The target is lactoylglutathione lyase from Bacteroidota, possibly a single domain of it: METVEFILYVSDQVLSTEFYEKLFNLTPSLNVPGMTEFNLSETVKLGLMPESGISNILCPVMPHPKIAHGIPRCELYLKLTNPADYLERGIQLGGKNISELQARDWGDIVGYIADLDGHVIAFAGNSNS

The starting design is a 72-residue minibinder: GNVVEELKKLVPPEYQEAYTKQMGIAEKGGQVRKALLLYANFYDEEAKSLDPKENPKLRADLQRLAQAIRNQ

Predicted structure:
Amino acid sequence: METVEFILYVSDQVLSTEFYEKLFNLTPSLNVPGMTEFNLSETVKLGLMPESGISNILCPVMPHPKIAHGIPRCELYLKLTNPADYLERGIQLGGKNISELQARDWGDIVGYIADLDGHVIAFAGNSNS
Amino acid sequence: GNVVEELKKLVPPEYQEAYTKQMGIAEKGGQVRKALLLYANFYDEEAKSLDPKENPKLRADLQRLAQAIRNQ
């Protein structure tokens, strides 16, 4: 396995592209109708795919992604040097504040937002000491 | 020649600004082939959305463009 891509199904590709560009201060490596891609690292990509496009493949065996209405089934867990900066930026960009940064039972300091479509993003850092 | 620039000659005027911007991103990102194939799909869908009685030339031009992309 050379590359992993996490693909988020989105209602508005343009708005989601702007959100993630500004959140990560990254330029896409691909941005055409049907797919926006960001390189989060050398081996990890984030993809943004319109719900309408992927439904042509998934339906009728799977329900249309639009009916999820923000039901959380997964999250992006991002281990970062400055998680507070990302959390604040995500909220400023219109993300929903779910939980402020705080120490969690598994040892990380973590805060949570939901993006424009309800995809959960965790911004995590190491506990001090 | 550069395939992105050669294909641009087939892109209808209404679509040229977006094509140029987005293919420039794909060139910098090393994703030209993937971007072109996604664009071929997009142009086919755009052509299908057009009334063949009201926009016959644009519809045909988009279909021709999608075919040209896939022949690369």
């Amino acid at each position: 396995m050379e590359t992993v891509e996490f693909i988020l199904y989105v209602s508005d590709q343009v708005l989601s592209t702007e959100f993630y560009e500004k959140l990560f201060n990254l330029t896409p490596s691909l941005n055409v109708p049907g797919m926006t891609e960001f390189n989060l690292s050398e081996t990890v990509k984030l993809g943004l795919m319109p719900e309408s496009g992927i439904s042509n493949i998934l339906c009728p065996v799977m329900p249309h992604p639009k009916i999820a209405h923000g039901i959380p089934r997964c999250e992006l867990y991002l281990k970062l040097t400055n998680p507070a900066d990302y959390l604040e930026r995500g909220i400023q960009l219109g993300g929903k504040n779910i939980s402020e940064l705080q120490a969690r039972d598994w040892g990380d300091i973590v805060g949570y937002i939901a993006d424009l479509d309800g995809h959960v993003i965790a911004f995590a850092g190491n506990s001090n000491s | 020649g550069n395939v992105v620039e050669e294909l641009k000659k087939l892109v209808p005027p209404e679509y040229q600004e977006a094509y140029t911007k987005q293919m420039g991103i794909a060139e910098k990102g090393g994703q030209v082939r993937k971007a072109l194939l996604l664009y071929a799909n997009f142009y086919d869908e755009e052509a299908k959305s057009l009334d063949p009685k009201e926009n016959p030339k644009l519809r045909a031009d988009l279909q021709r463009l999608a075919q040209a992309i896939r022949n690369q």

The site centres on the target's Leu30, Asn31, Val32 and Pro33, a largely nonpolar stretch of strand and loop beside Glu37. From the binder's second helix, Gln22 meets Asn31 and Val32, and Ile25 meets Leu30. From its third, Gln31 and Lys34 rest on Leu30 and make polar bonds to Glu37, while Leu38, Tyr39 and Phe42 cover Val32 and Pro33. All structures and binding outcomes here are computed, not measured.

## Candidate 1: I25Y/F42K

The I25Y/F42K variant shows much poorer predicted binding. The binder's Ile25 and Phe42 cover the target's Leu30 and Pro33, and the variant has no reliable pose. A bulky phenol and a charged chain may be poor substitutes at these nonpolar contacts.

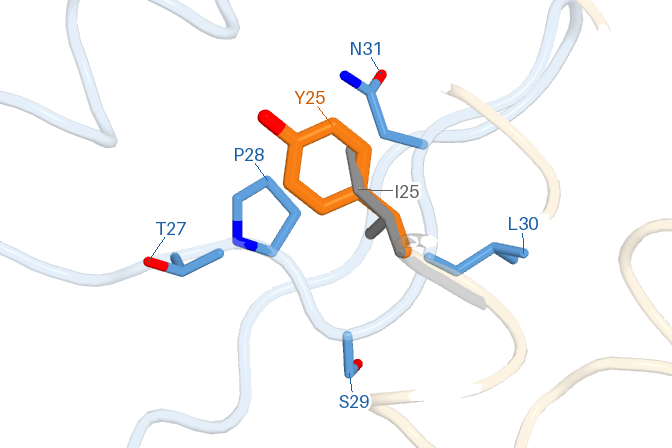
I25Y overlaid on the earlier pose near target Ser29, Leu30 and Asn31, with the old side chain gray, the new one orange and target residues blue. Each close-up shows one of several predicted models, with close polar atoms joined by dashes; the text counts only contacts that most of the models share.

## Candidate 2: K34Y/A35N

The computed call for K34Y/A35N is a large loss. Tyrosine cannot reproduce Lys34's salt bridge to the target's Glu37, and asparagine puts a polar group where Ala35 grazes the target's Leu30 and Val32. Either could explain why the docking becomes uncertain.

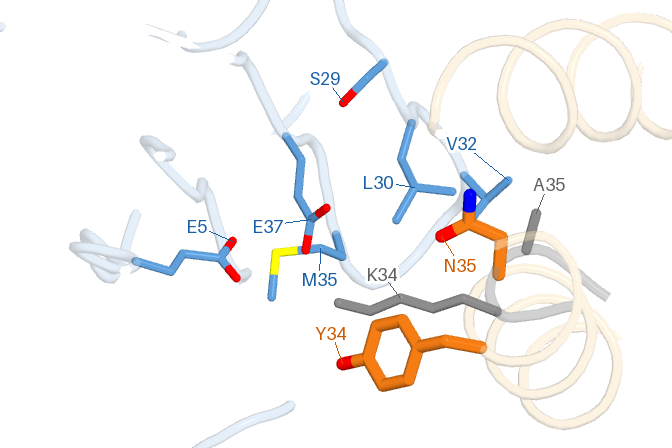
K34Y/A35N overlaid on the earlier pose near target Leu30, Val32 and Glu37.

## Candidate 3: G29N/V32T

With G29N/V32T in the binder, predicted binding improves. Asn29 packs against the target's Ser29, which glycine only brushed, and a small amide plausibly suits that polar neighbour. Binder position 32 makes no lasting contact before or after. Gln22 loses the target's Val32 and Ile25 its Leu30, so contacts only partly explain the result. Both replacements are carried forward.

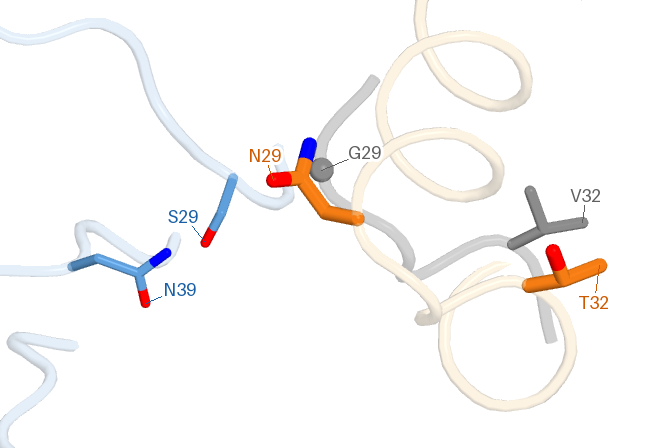
G29N/V32T with target Ser29 and Asn39.

## Candidate 4: N29Y/A35V

The N29Y/A35V variant shows far weaker modelled binding than the best design so far. No pose is dependable. A large ring beside the target's Ser29, or a branched side chain beside its Leu30 and Val32, may crowd the interface.

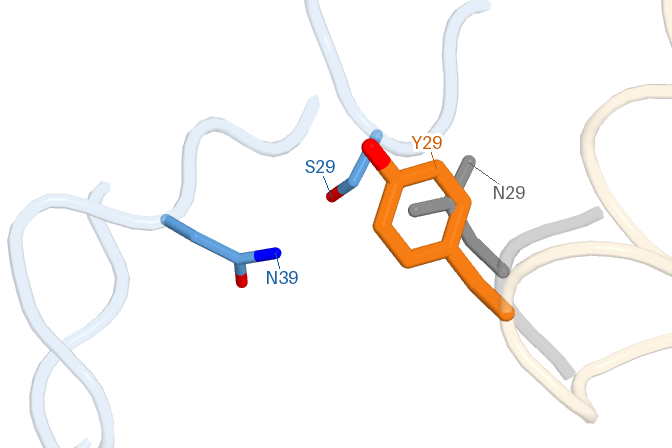
N29Y with target Ser29 and Asn39.

## Candidate 5: L38S/F42I

The prediction for L38S/F42I is a heavy loss. Leu38 and Phe42 lie against the target's Val32 and Pro33. Both replacements shrink that nonpolar cover, which may be why the binder finds no settled position.

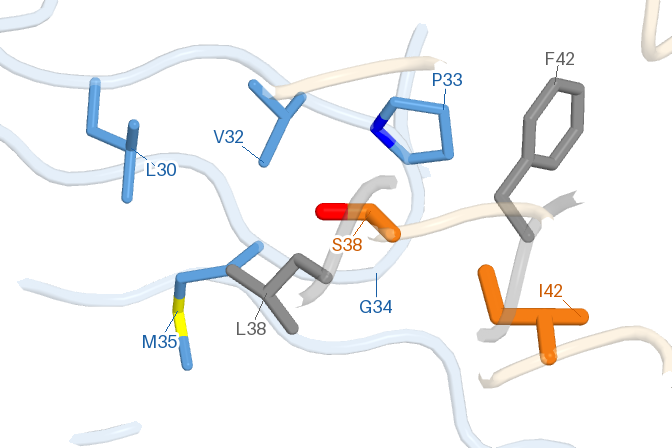
L38S/F42I with target Val32 and Pro33.

## Candidate 6: Q31N/Y39I

With Q31N/Y39I, modelled binding improves. The binder's shorter Asn31 stays on Leu30 but trades a hydrogen bond to Glu37 for one to the backbone of the target's Ser29. Ile39 keeps the target's Val32 and releases Pro33. Gln22 shifts from the target's Asn31 back to Val32, and Ile25 regains Leu30. The pair may seat the helices better, and both replacements are kept.

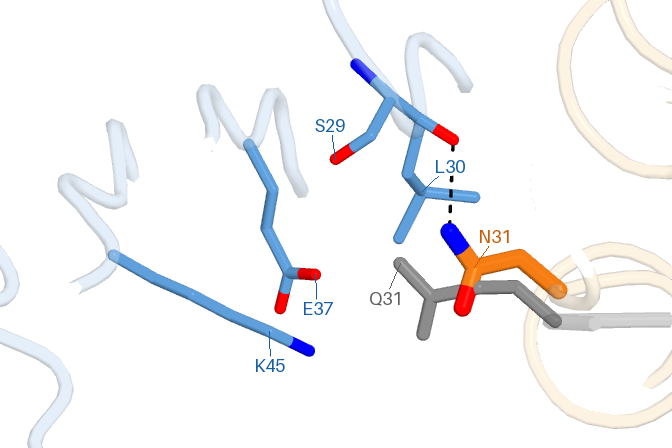
Q31N with target Ser29, Leu30 and Glu37.

## Candidate 7: I25L/A26L

The I25L/A26L variant shows much poorer computed binding. Ile25 now sits on the target's Ser29 and Leu30, and Ala26 skims Ser29. The variant cannot be placed with confidence, perhaps because leucine branches differently from isoleucine or needs more room than alanine.

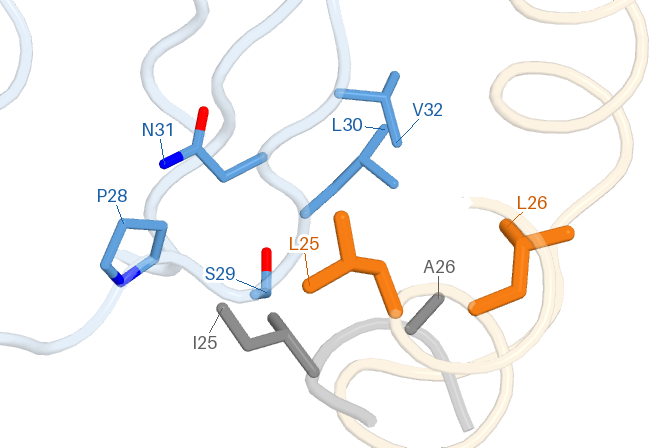
I25L/A26L with target Ser29, Leu30 and Asn31.

## Candidate 8: A35T/F42Y

The modelled call for A35T/F42Y is a large loss. Thr35 still grazes the target's Leu30 and Val32, and Tyr42 still covers Pro33. Leu38 gains Leu30, but Ile25 loses it, and the binder's Lys34 nears the target's like-charged Lys45. These small shifts do not readily explain so large a drop.

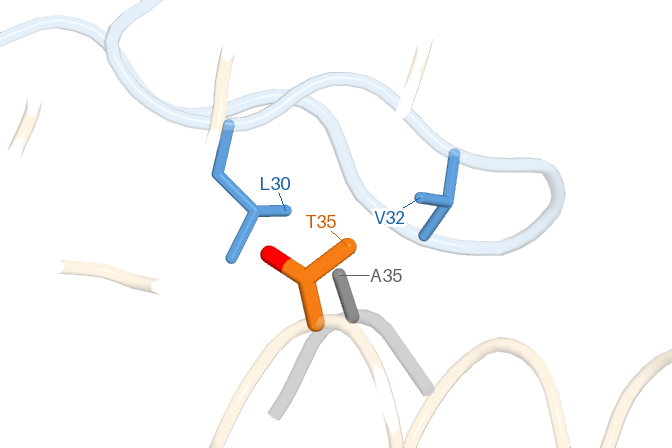
A35T with target Leu30 and Val32.

## Candidate 9: L38V/F42L

With L38V/F42L, predicted binding worsens sharply. Both positions stay hydrophobic, yet no convincing pose emerges. Covering the target's Val32 and Pro33 seems to take size or shape as well as nonpolar character.

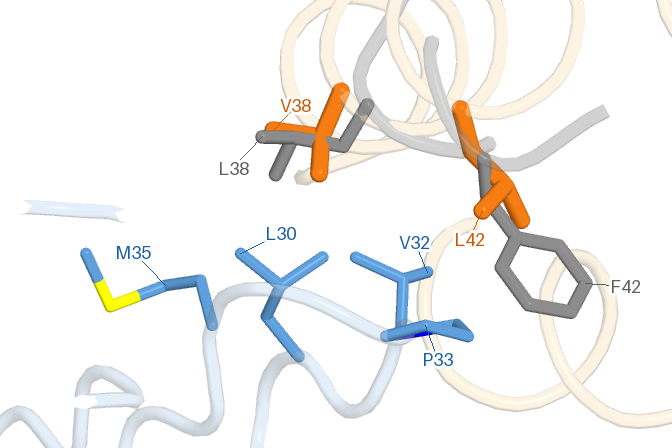
L38V/F42L with target Val32, Pro33 and Met35.

## Candidate 10: N29Q/K34R

The N29Q/K34R variant shows far poorer predicted binding. Gln29 keeps the target's Ser29, and Arg34 keeps the salt bridge to Glu37 while lying near the target's positive Lys45. Binder positions 25, 31 and 34 all lose their packing on Leu30, suggesting that preserved charge cannot make up for uncovering this leucine.

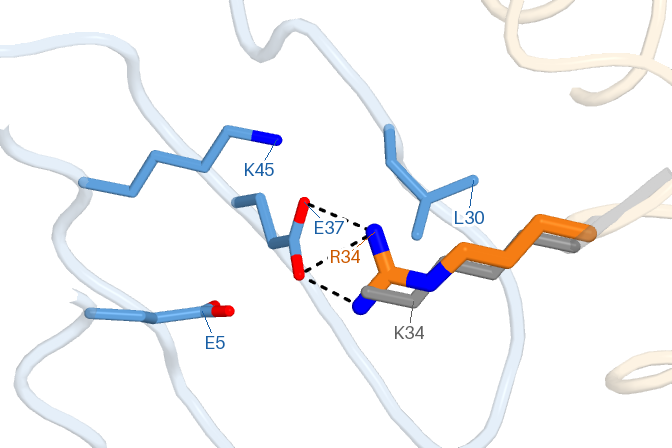
K34R with target Leu30, Glu37 and Lys45.

## Candidate 11: I39M/F42G

The computed result for I39M/F42G is a steep loss. Met39 holds the target's Val32 as isoleucine did, but glycine has no side chain to cover Pro33. The missing ring is the likelier cause, although the replacements are not tested separately.

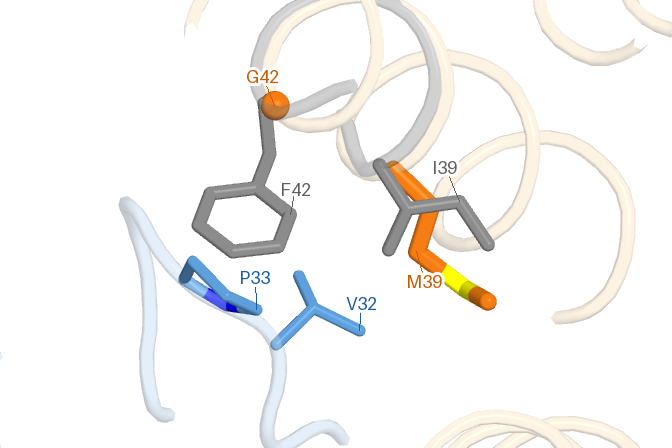
I39M/F42G with target Val32 and Pro33.

## Candidate 12: L38W/I39L

With L38W/I39L, predicted binding improves. Where Leu38 packs only on the target's Val32, Trp38 also reaches Gly34, Met35 and Met49, and Leu39 retains Val32. Flexible methionines pack well against aromatic rings. This wider footprint plausibly outweighs the binder's Asn31 leaving Leu30 and its Lys34 approaching the target's Lys45. Both replacements are carried forward.

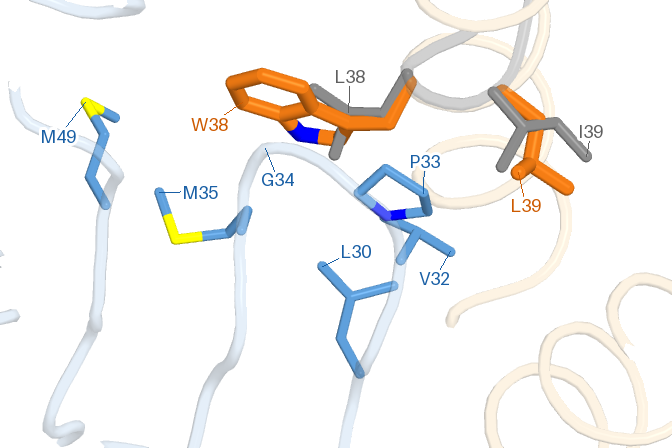
L38W/I39L with target Val32, Gly34, Met35 and Met49.

## Candidate 13: N29Q/N31M

The N29Q/N31M variant shows much weaker modelled binding. Both binder asparagines engage the target's Ser29. Glutamine lengthens one, and methionine lacks the amide with which the other bonds to the backbone. Either change might leave the pose unresolved, as it is here.

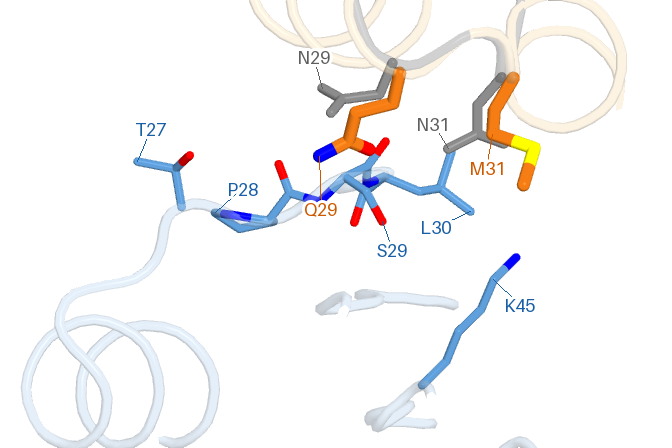
N29Q/N31M overlaid on the earlier pose near target Pro28, Ser29 and Leu30.

## Candidate 14: I25T/A26Y

The predicted call for I25T/A26Y is a large loss, with no trustworthy pose. Threonine keeps isoleucine's branching but offers the target's Leu30 less nonpolar surface, while tyrosine may be too bulky where Ala26 skims Ser29.

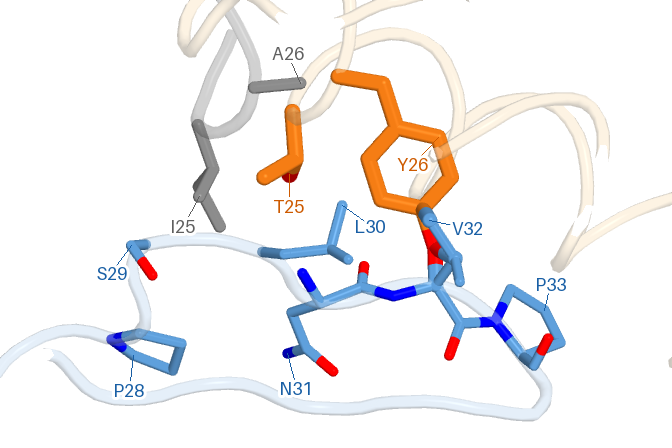
I25T/A26Y with target Ser29, Leu30 and Asn31.

## Candidate 15: I25W/N31S

With I25W/N31S, computed binding worsens greatly, and the docking is again uncertain. Tryptophan may overfill Ile25's place on the target's Ser29 and Leu30. Serine can form hydrogen bonds, but may be too short to reach the Ser29 backbone.

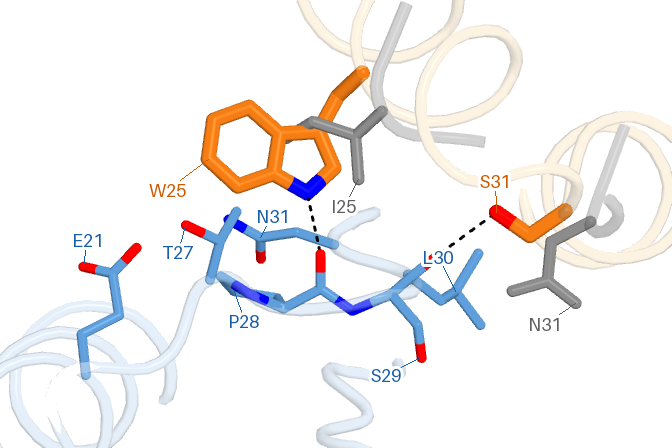
I25W/N31S with target Pro28, Ser29 and Leu30.

## Candidate 16: N29R/K34A

The N29R/K34A variant shows far poorer predicted binding and no reliable pose. Arginine puts a long, charged chain beside the target's Ser29. Alanine removes the charge near the target's Lys45, but also gives up Lys34's salt bridge to Glu37 and its packing on Leu30, probably a costly exchange.

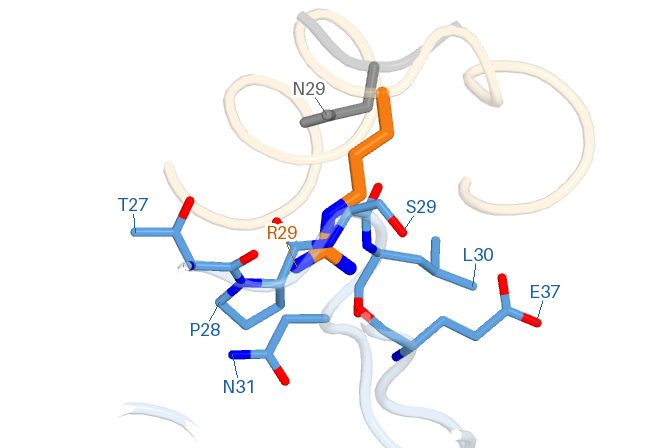
N29R overlaid on the earlier pose near target Pro28, Ser29 and Leu30.

## What the target wants

The best design overall is candidate 12, which carries G29N/Q31N/V32T/L38W/Y39L, has a confidently modelled interface and is predicted to bind far better than the start: GNVVEELKKLVPPEYQEAYTKQMGIAEKNGNTRKALLWLANFYDEEAKSLDPKENPKLRADLQRLAQAIRNQ

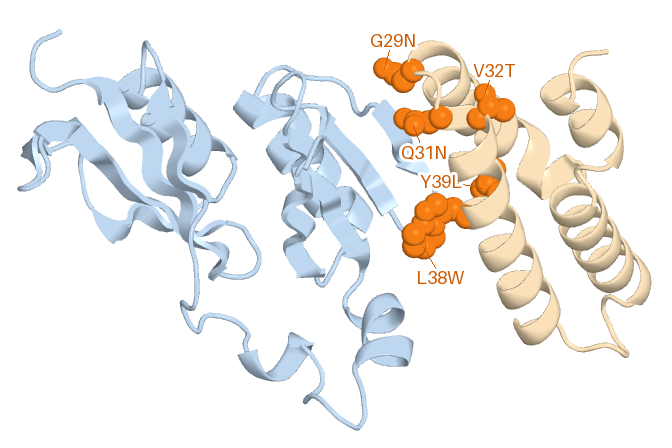
The final complex, with the target pale blue, the binder pale orange and side chains that differ from the start as orange spheres.

Because replacements come in pairs, preferences at single positions are inferences. The predictions favor broad nonpolar cover of the target's Val32, Pro33, Met35 and Met49, supplied by tryptophan at binder position 38, an aliphatic residue at 39 and phenylalanine at 42, with Gln22 also resting on Val32. They favor isoleucine at 25 over the target's Leu30, and lysine at 34 to pack on that leucine and pair with Glu37. At the target's Ser29 they favor short amides, with asparagine at binder position 29 for packing and at 31 for a backbone hydrogen bond.

The changes to avoid are enlarging Ala26, Asn29 or Ala35, shrinking position 38, and replacing Ile25, Lys34 or Phe42, even with close chemical relatives. Every candidate that makes one of them is predicted to bind much more weakly.